# Substitutions in a minibinder against cysteine dioxygenase

The target was cysteine dioxygenase from *Streptomyces*.

Target sequence: MQPPREHPVTVAEFAGLACSIAADRSQWEHLVAYDATTRWNHLLRTGPGYEAWLLSWVPGQGSGLHDHGRSSGVLTVLVGTLTERTGRGMRALSEGAQRVFAPGYVHEVVNDTLEPAASLHVYYPGLTEMPMHTSGRCAAHTDPRPVNA

Starting binder: NHMSEKEQKELVKKVKKYREKLKSEEKREEAFKELRKLKKKYGFIMDKVDFEGFSEEELLFIFIDFVILAFN

Modelled complex:
């Protein structure tokens, strides 16, 4: 097996990076916080062509329906369980689950359980927009993030 | 699933060969056909990850990258 290159470039490498971070709790566990008023997020790392974020979710918190513009993403559940919702249904994402989505993929992530959850999100390229998709409105946001999922 | 080192090296050679053939308009269709066969047999290397929003062709390129990362 070849050692990883200095920075990730391919989907496989970004998935590997996310898995490596998730497996090493010392990189993230001490940073995770929960905020019932405003969904907590934390920029964990930036590198050439990507950003990695930690998000937490108290019960009932959700991202709203959105996409990530031109970015692909790797979502990895670190703690607890999240639900992903799309036009085609719902999917439970248990601890350790890893999702990779193409640019333009529309979804909503929510914690509909009674326990807190946390997730790692790698975006490549790093986020410049995160359009929200709401009833009767699909607005392209030009504003800086907050990171949704 | 366990693959021998010989089998791993052979797979790497094949995906690299067909990746090069995708650059040729004349060879592209046959290269995709062969890559689909390889992904059917060896796609289990990606089973830990769910992919969404990718076309079949994009998933074949992703498969190539997984093989090279894992076994090269």

Every structure and binding outcome described here was predicted by computation, and none was measured.

## Mutant 1

Changing A to I at position 70 and N to P at position 72 of the binder was predicted to be tolerated. The starting design remained the template, the best design so far. Position 70 made no lasting target contact with either side chain, and proline gave up only a marginal approach to target M1 and Q2, so probably little was at stake.

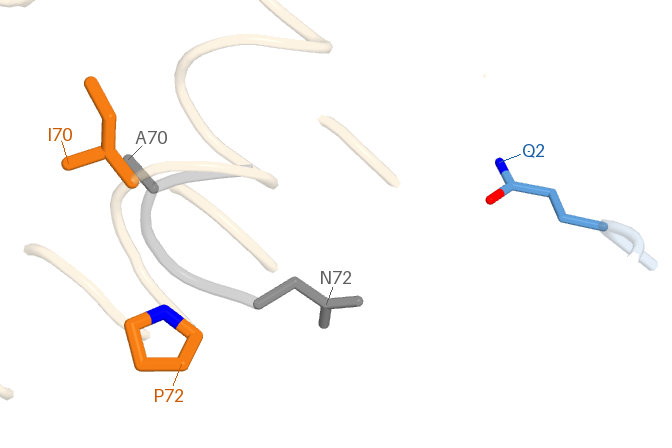
N to P at position 72 and A to I at position 70 are shown with target Q2, with old side chains gray, new ones orange and target residues blue. Only one of the repeated predictions is pictured each time, with dashes for its possible hydrogen bonds; the text goes by what most predictions agree on, which may be fewer bonds.

## Mutant 2

Substituting D to A at position 50, F to L at position 51 and E to W at position 52 gave a far poorer predicted binder. This binder strand kept its backbone hydrogen bonds to target Q98, V100 and A102, but lost its salt bridges to target R88, R91 and R99. Removing both acids beside these arginines was a plausible cause, although the leucine may have contributed.

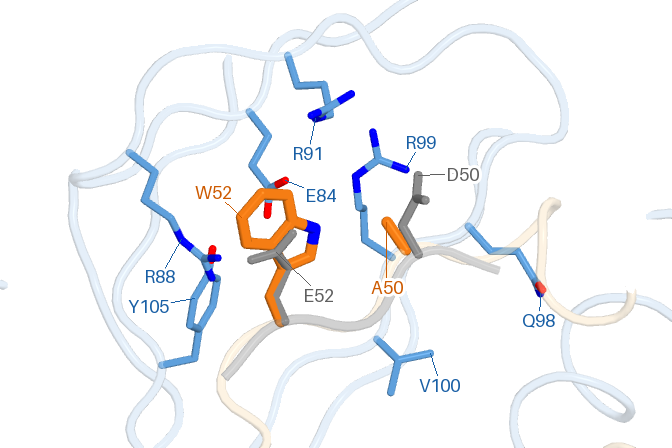
E to W at position 52 and D to A at position 50 are shown with target R88, R91 and R99.

## Mutant 3

The combination of F to Y at position 51, F to G at position 54 and L to K at position 69 ranked far worse. In the template, F51 rested on target V100, F54 on target V100 through A102, and L69 on target A12 and E13. The mutant could not be placed reliably, so lost nonpolar packing was only a possible explanation.

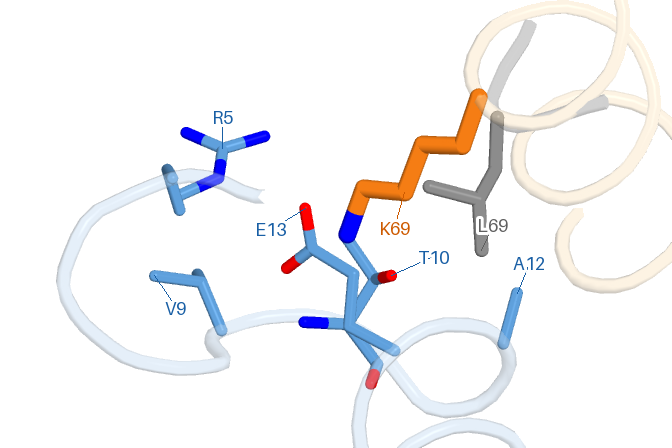
L to K at position 69 is overlaid on the template's pose, with target T10, A12 and E13.

## Mutant 4

Changing V to I at position 49, F to L at position 51 and E to F at position 52 was predicted to be severely damaging. Binder I49 and L51 kept their predecessors' partners, while F52 lay against target R99, F101 and Y105 without salt bridges. As in mutant 2, leucine at 51 accompanied an aromatic residue at 52, and either might have fitted poorly.

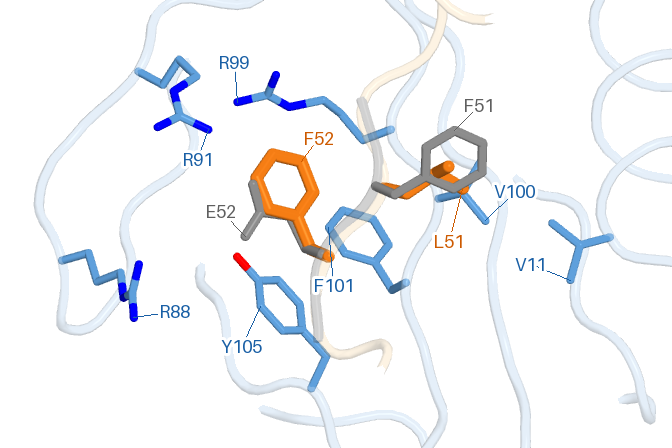
E to F at position 52 and F to L at position 51 are shown with target R99, V100 and Y105.

## Mutant 5

Together, E to D at position 52, I to M at position 62 and D to G at position 65 were expected to reduce affinity sharply. The template's E52 paired with target arginines, while I62 and D65, on its third helix, met target V11 and T10. Glycine might have destabilized that helix, but no dependable binding arrangement emerged to show what changed.

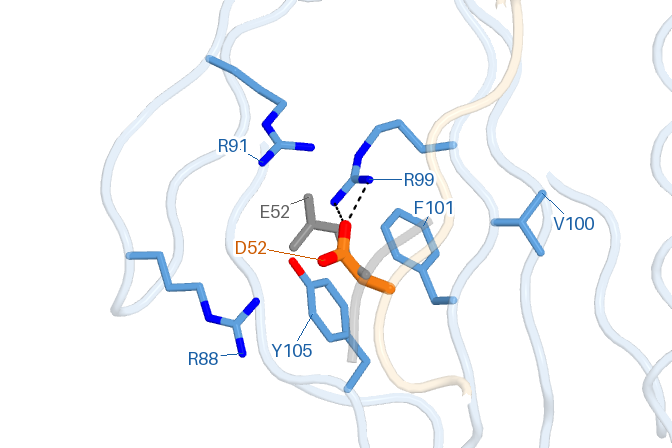
E to D at position 52 is shown with target R88, R91 and R99.

## Mutant 6

Substituting D to E at position 50 and F to Y at position 54 produced a better predicted binder, which became the template. The longer E50 formed salt bridges with both target R91 and R99, where aspartate had paired only with R91. Binder Y54 preserved the ring's packing and added a hydrogen bond to the backbone of target F101. Either substitution could have supplied the gain.

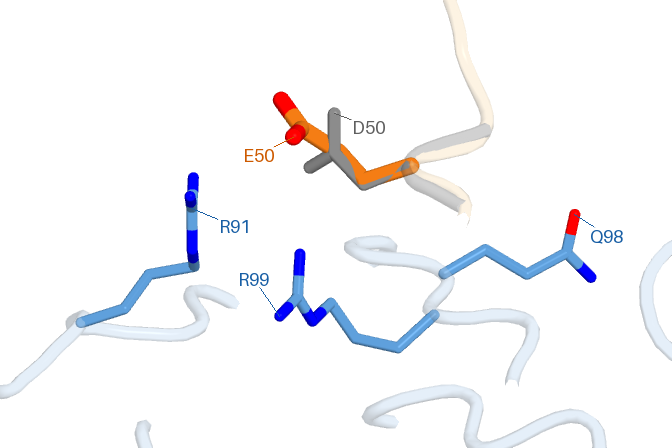
D to E at position 50 is shown with target R91, Q98 and R99.

## Mutant 7

With E to D at position 52 and L to I at position 69, the design ranked worse than the new template. Binder I69 still met target A12 and E13. Binder D52 paired with target R91 as well as R99, but E50 traded its R99 salt bridge for a backbone hydrogen bond. That rearrangement may have cost something, as may isoleucine's weaker preference for helices.

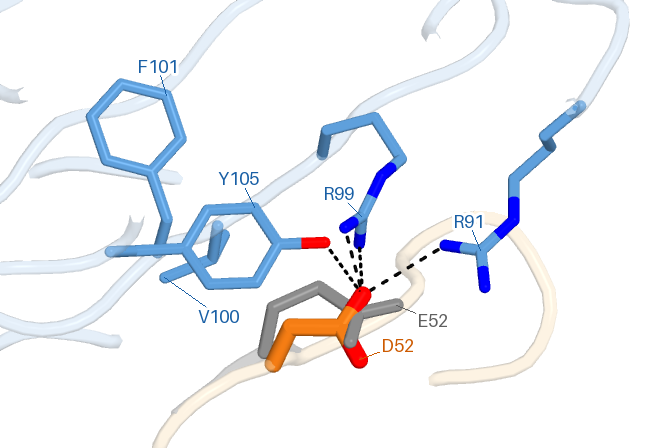
E to D at position 52 is shown with target R91, R99 and Y105.

## Mutant 8

Changing Y to L at position 54 was predicted to be highly damaging. The tyrosine, in the loop after the binder's strand, had covered target V100, F101 and A102, and with leucine the binder's placement became uncertain. Since phenylalanine had made similar packing contacts, the broad aromatic ring was probably the important loss.

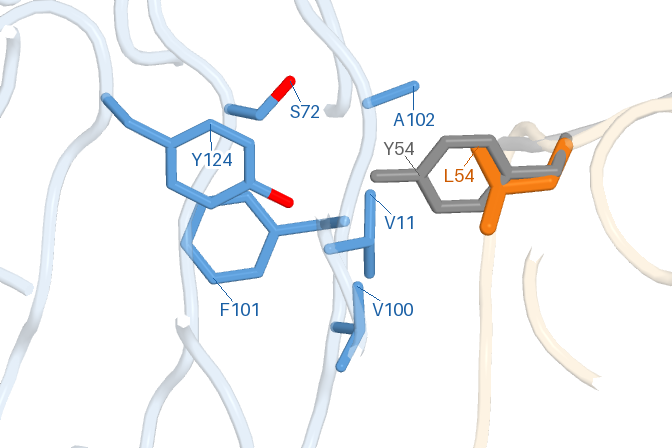
Y to L at position 54 is shown with target V100, F101 and A102.

## Mutant 9

Substituting K to Q at position 48 left the ranking essentially unchanged, and the template was retained. This loop lysine had only grazed target C19 and Q98, and glutamine merely brushed Q98, so neither appeared to contribute much.

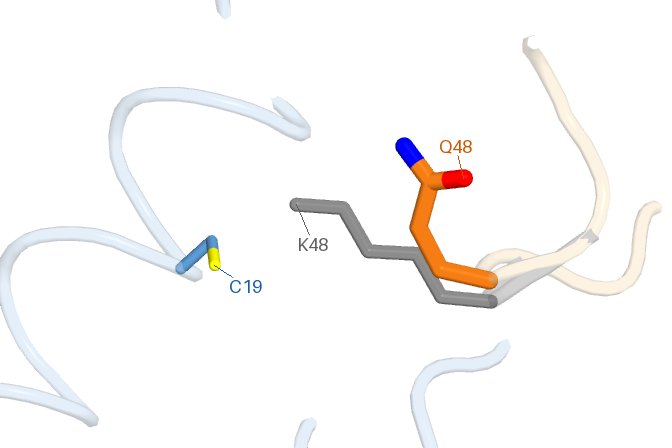
K to Q at position 48 is shown with target C19.

## Mutant 10

The substitution of E to Q at position 52 was predicted to be tolerated, but was not adopted. Glutamine kept the backbone pairing and packing, and exchanged the salt bridge to target R99 for a hydrogen bond to target Y105. A charge here thus seemed dispensable, at least with binder E50 present and a polar side chain of similar length.

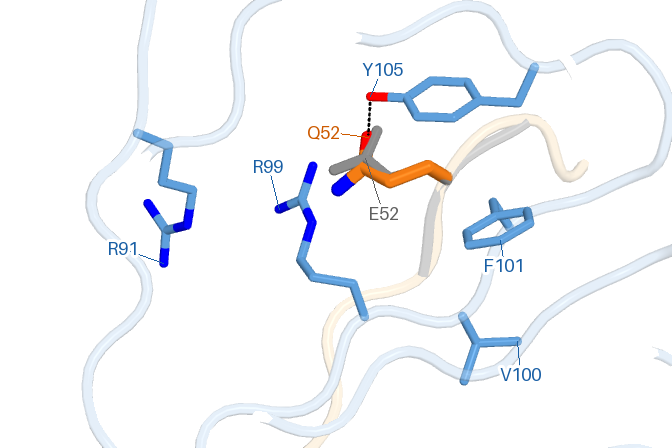
E to Q at position 52 is shown with target R99, F101 and Y105.

## Mutant 11

Combining F to K at position 32 with K to Q at position 48 was expected to leave affinity about the same, so the template stood. Position 32, in the second helix, had no persistent target contact before or after, and binder Q48 again only skimmed target Q98.

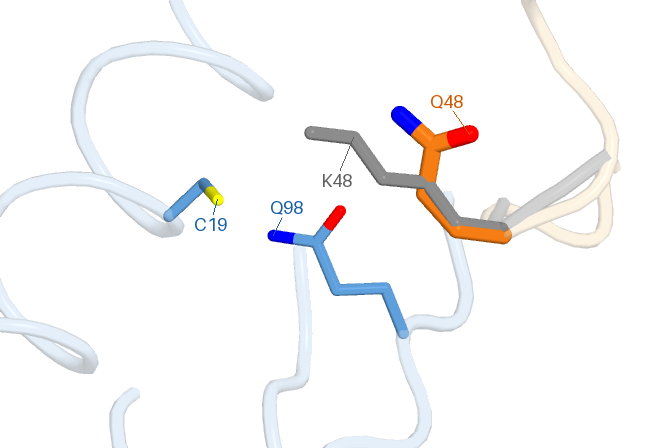
K to Q at position 48 is shown with target C19 and Q98.

## Mutant 12

The mutant with N to M at position 1 and K to N at position 48 ranked about level with the template and was set aside. The binder's first residue stayed out of the interface, and asparagine made only glancing contact with target Q98.

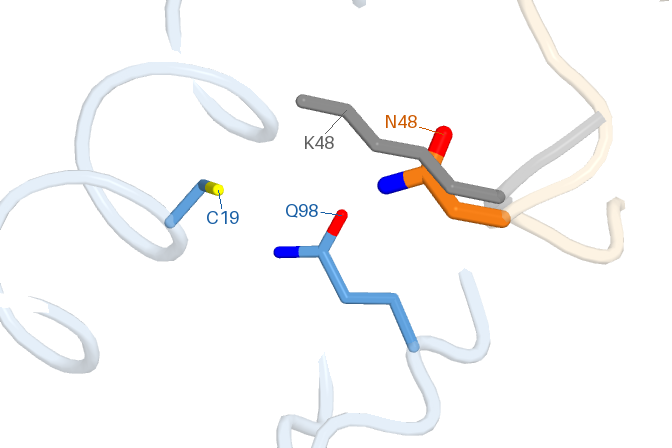
K to N at position 48 is shown with target C19 and Q98.

## Mutant 13

Changing E to A at position 50, E to T at position 52 and Y to W at position 54 gave a poorer predicted binder. The strand lost its salt bridges, although T52 hydrogen-bonded to target Y105. Tryptophan reached further, to target V11, S72 and P103, and bonded to the backbone of target V100 instead of F101. The added contacts may have failed to offset the loss of both acids, but tryptophan's own effect remained unknown.

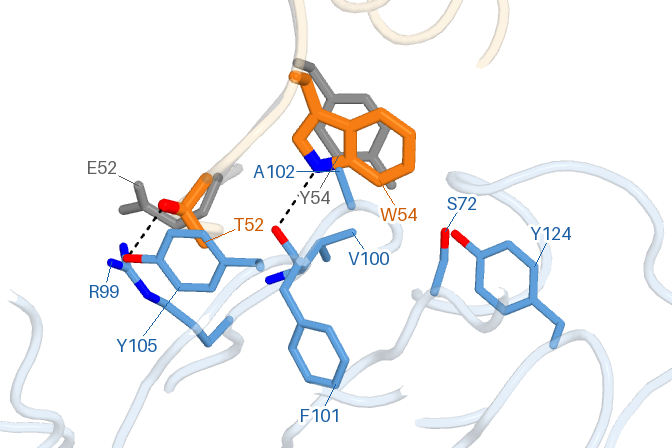
E to T at position 52 and Y to W at position 54 are shown with target S72, R99, F101 and Y105.

## Mutant 14

Substituting D to Y at position 65 and F to L at position 66 was expected to reduce affinity greatly. These neighbors on the third helix had leaned against target T10 and A12, respectively. Their replacements perhaps spoiled the helix's fit, but the modelled complex was too uncertain to tell.

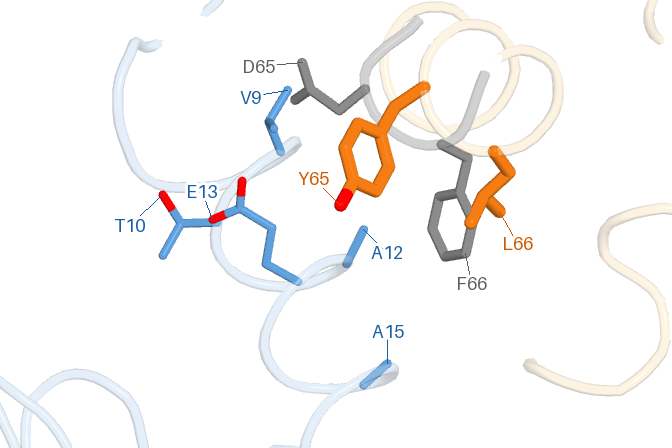
D to Y at position 65 and F to L at position 66 are shown with target T10, A12 and E13.

## Mutant 15

The pairing of E to Y at position 50 with Y to I at position 54 ranked far worse. It removed an acid that had engaged target R91 and R99 and the ring that had covered target V100 through A102. No reliable complex resulted, echoing mutant 8, so losing the ring might have been enough.

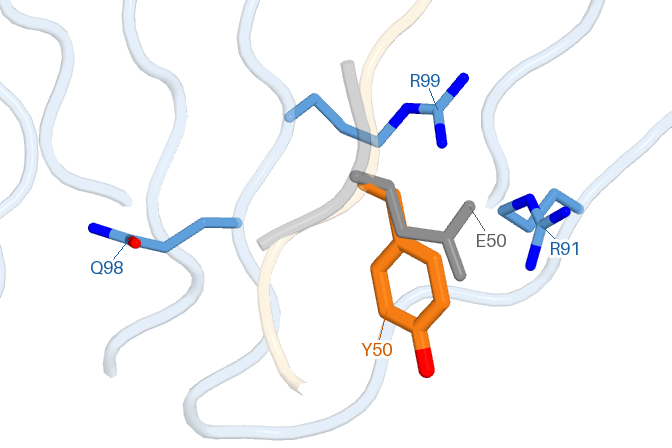
E to Y at position 50 is shown with target R91, Q98 and R99.

## Mutant 16

Together, F to L at position 32, K to D at position 48 and Y to F at position 54 were predicted to be tolerated, leaving the template in place. Positions 32 and 48 still had little or no target contact. Binder F54 kept the ring's packing without the hydrogen bond to target F101. This suggested that the hydroxyl mattered little and hinted, without isolating it, that E50 had helped mutant 6.

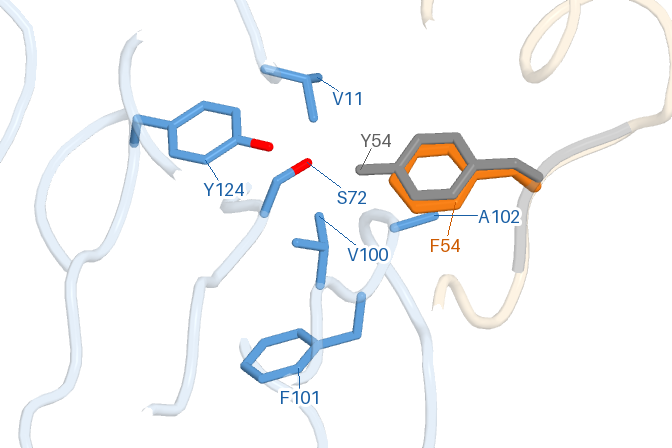
Y to F at position 54 is shown with target V100, F101 and A102.

## Mutant 17

Changing V to Y at position 49 was predicted to be advantageous, and this mutant became the template. From the loop before the binder's strand, valine had contacted target Q98 and V100. Tyrosine kept both and also reached A15 on a target helix, probably covering surface that valine was too small to reach.

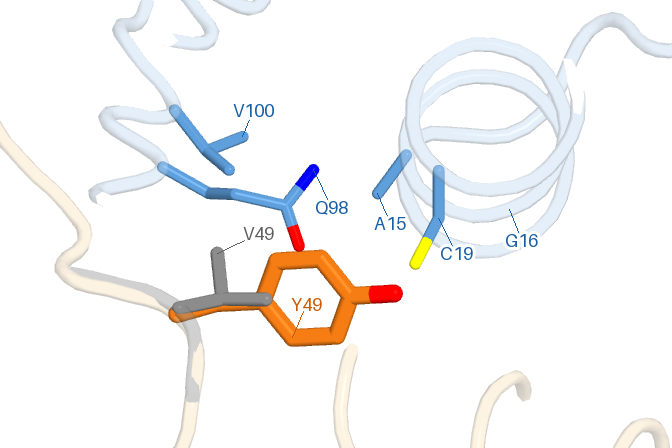
V to Y at position 49 is shown with target A15, Q98 and V100.

## Mutant 18

Substituting K to A at position 21, K to F at position 27 and K to Q at position 48 was expected to enhance affinity, and all three were kept. Binder Q48 now hydrogen-bonded to target Q98, which lysine had scarcely reached, while helical positions 21 and 27 stayed outside the interface. Glutamine had been neutral in mutants 9 and 11, so the neighboring Y49 may have helped position it, or the other substitutions may have acted through the binder's fold.

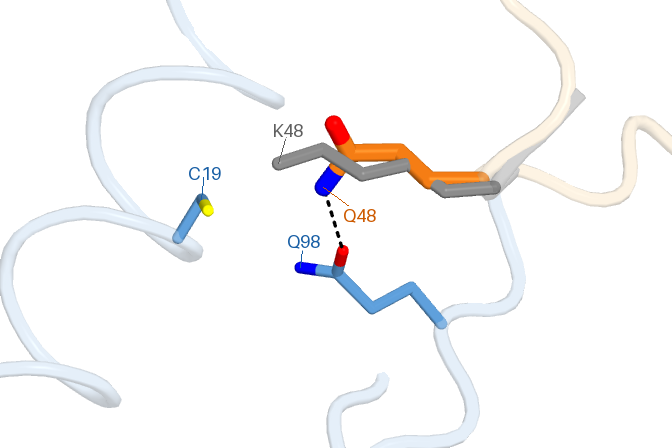
K to Q at position 48 is shown with target C19 and Q98.

## The resulting design

Mutant 18 was the best design overall and ranked far better than the start, with a confidently predicted interface. It carried the substitutions of mutants 6, 17 and 18.

Final binder: NHMSEKEQKELVKKVKKYREALKSEEFREEAFKELRKLKKKYGFIMDQYEFEGYSEEELLFIFIDFVILAFN

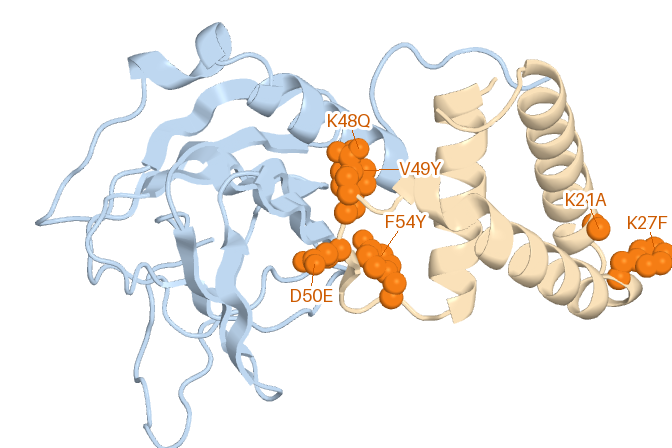
The final complex is shown with the target pale blue, the binder pale orange and side chains that differ from the start as orange spheres.

The predictions favored a binder strand at positions 50 to 52, paired through its backbone with target Q98, V100 and A102. Glutamate at 50 suited target R91 and R99, phenylalanine at 51 lay on target V100, and position 52 accepted glutamate or glutamine. Aromatic rings were favored on both flanks: tyrosine at 49, and tyrosine or phenylalanine at 54. Position 48 accepted several polar residues, with glutamine in the best design. Binder I62, D65, F66 and L69 completed the interface against target T10 through E13.

The clearest thing to avoid was an aliphatic residue at 54. The predictions also disfavored removing both strand acids, replacing F51, placing aspartate or an aromatic residue at 52, and altering the third helix's contact face, although these changes were tested only alongside others.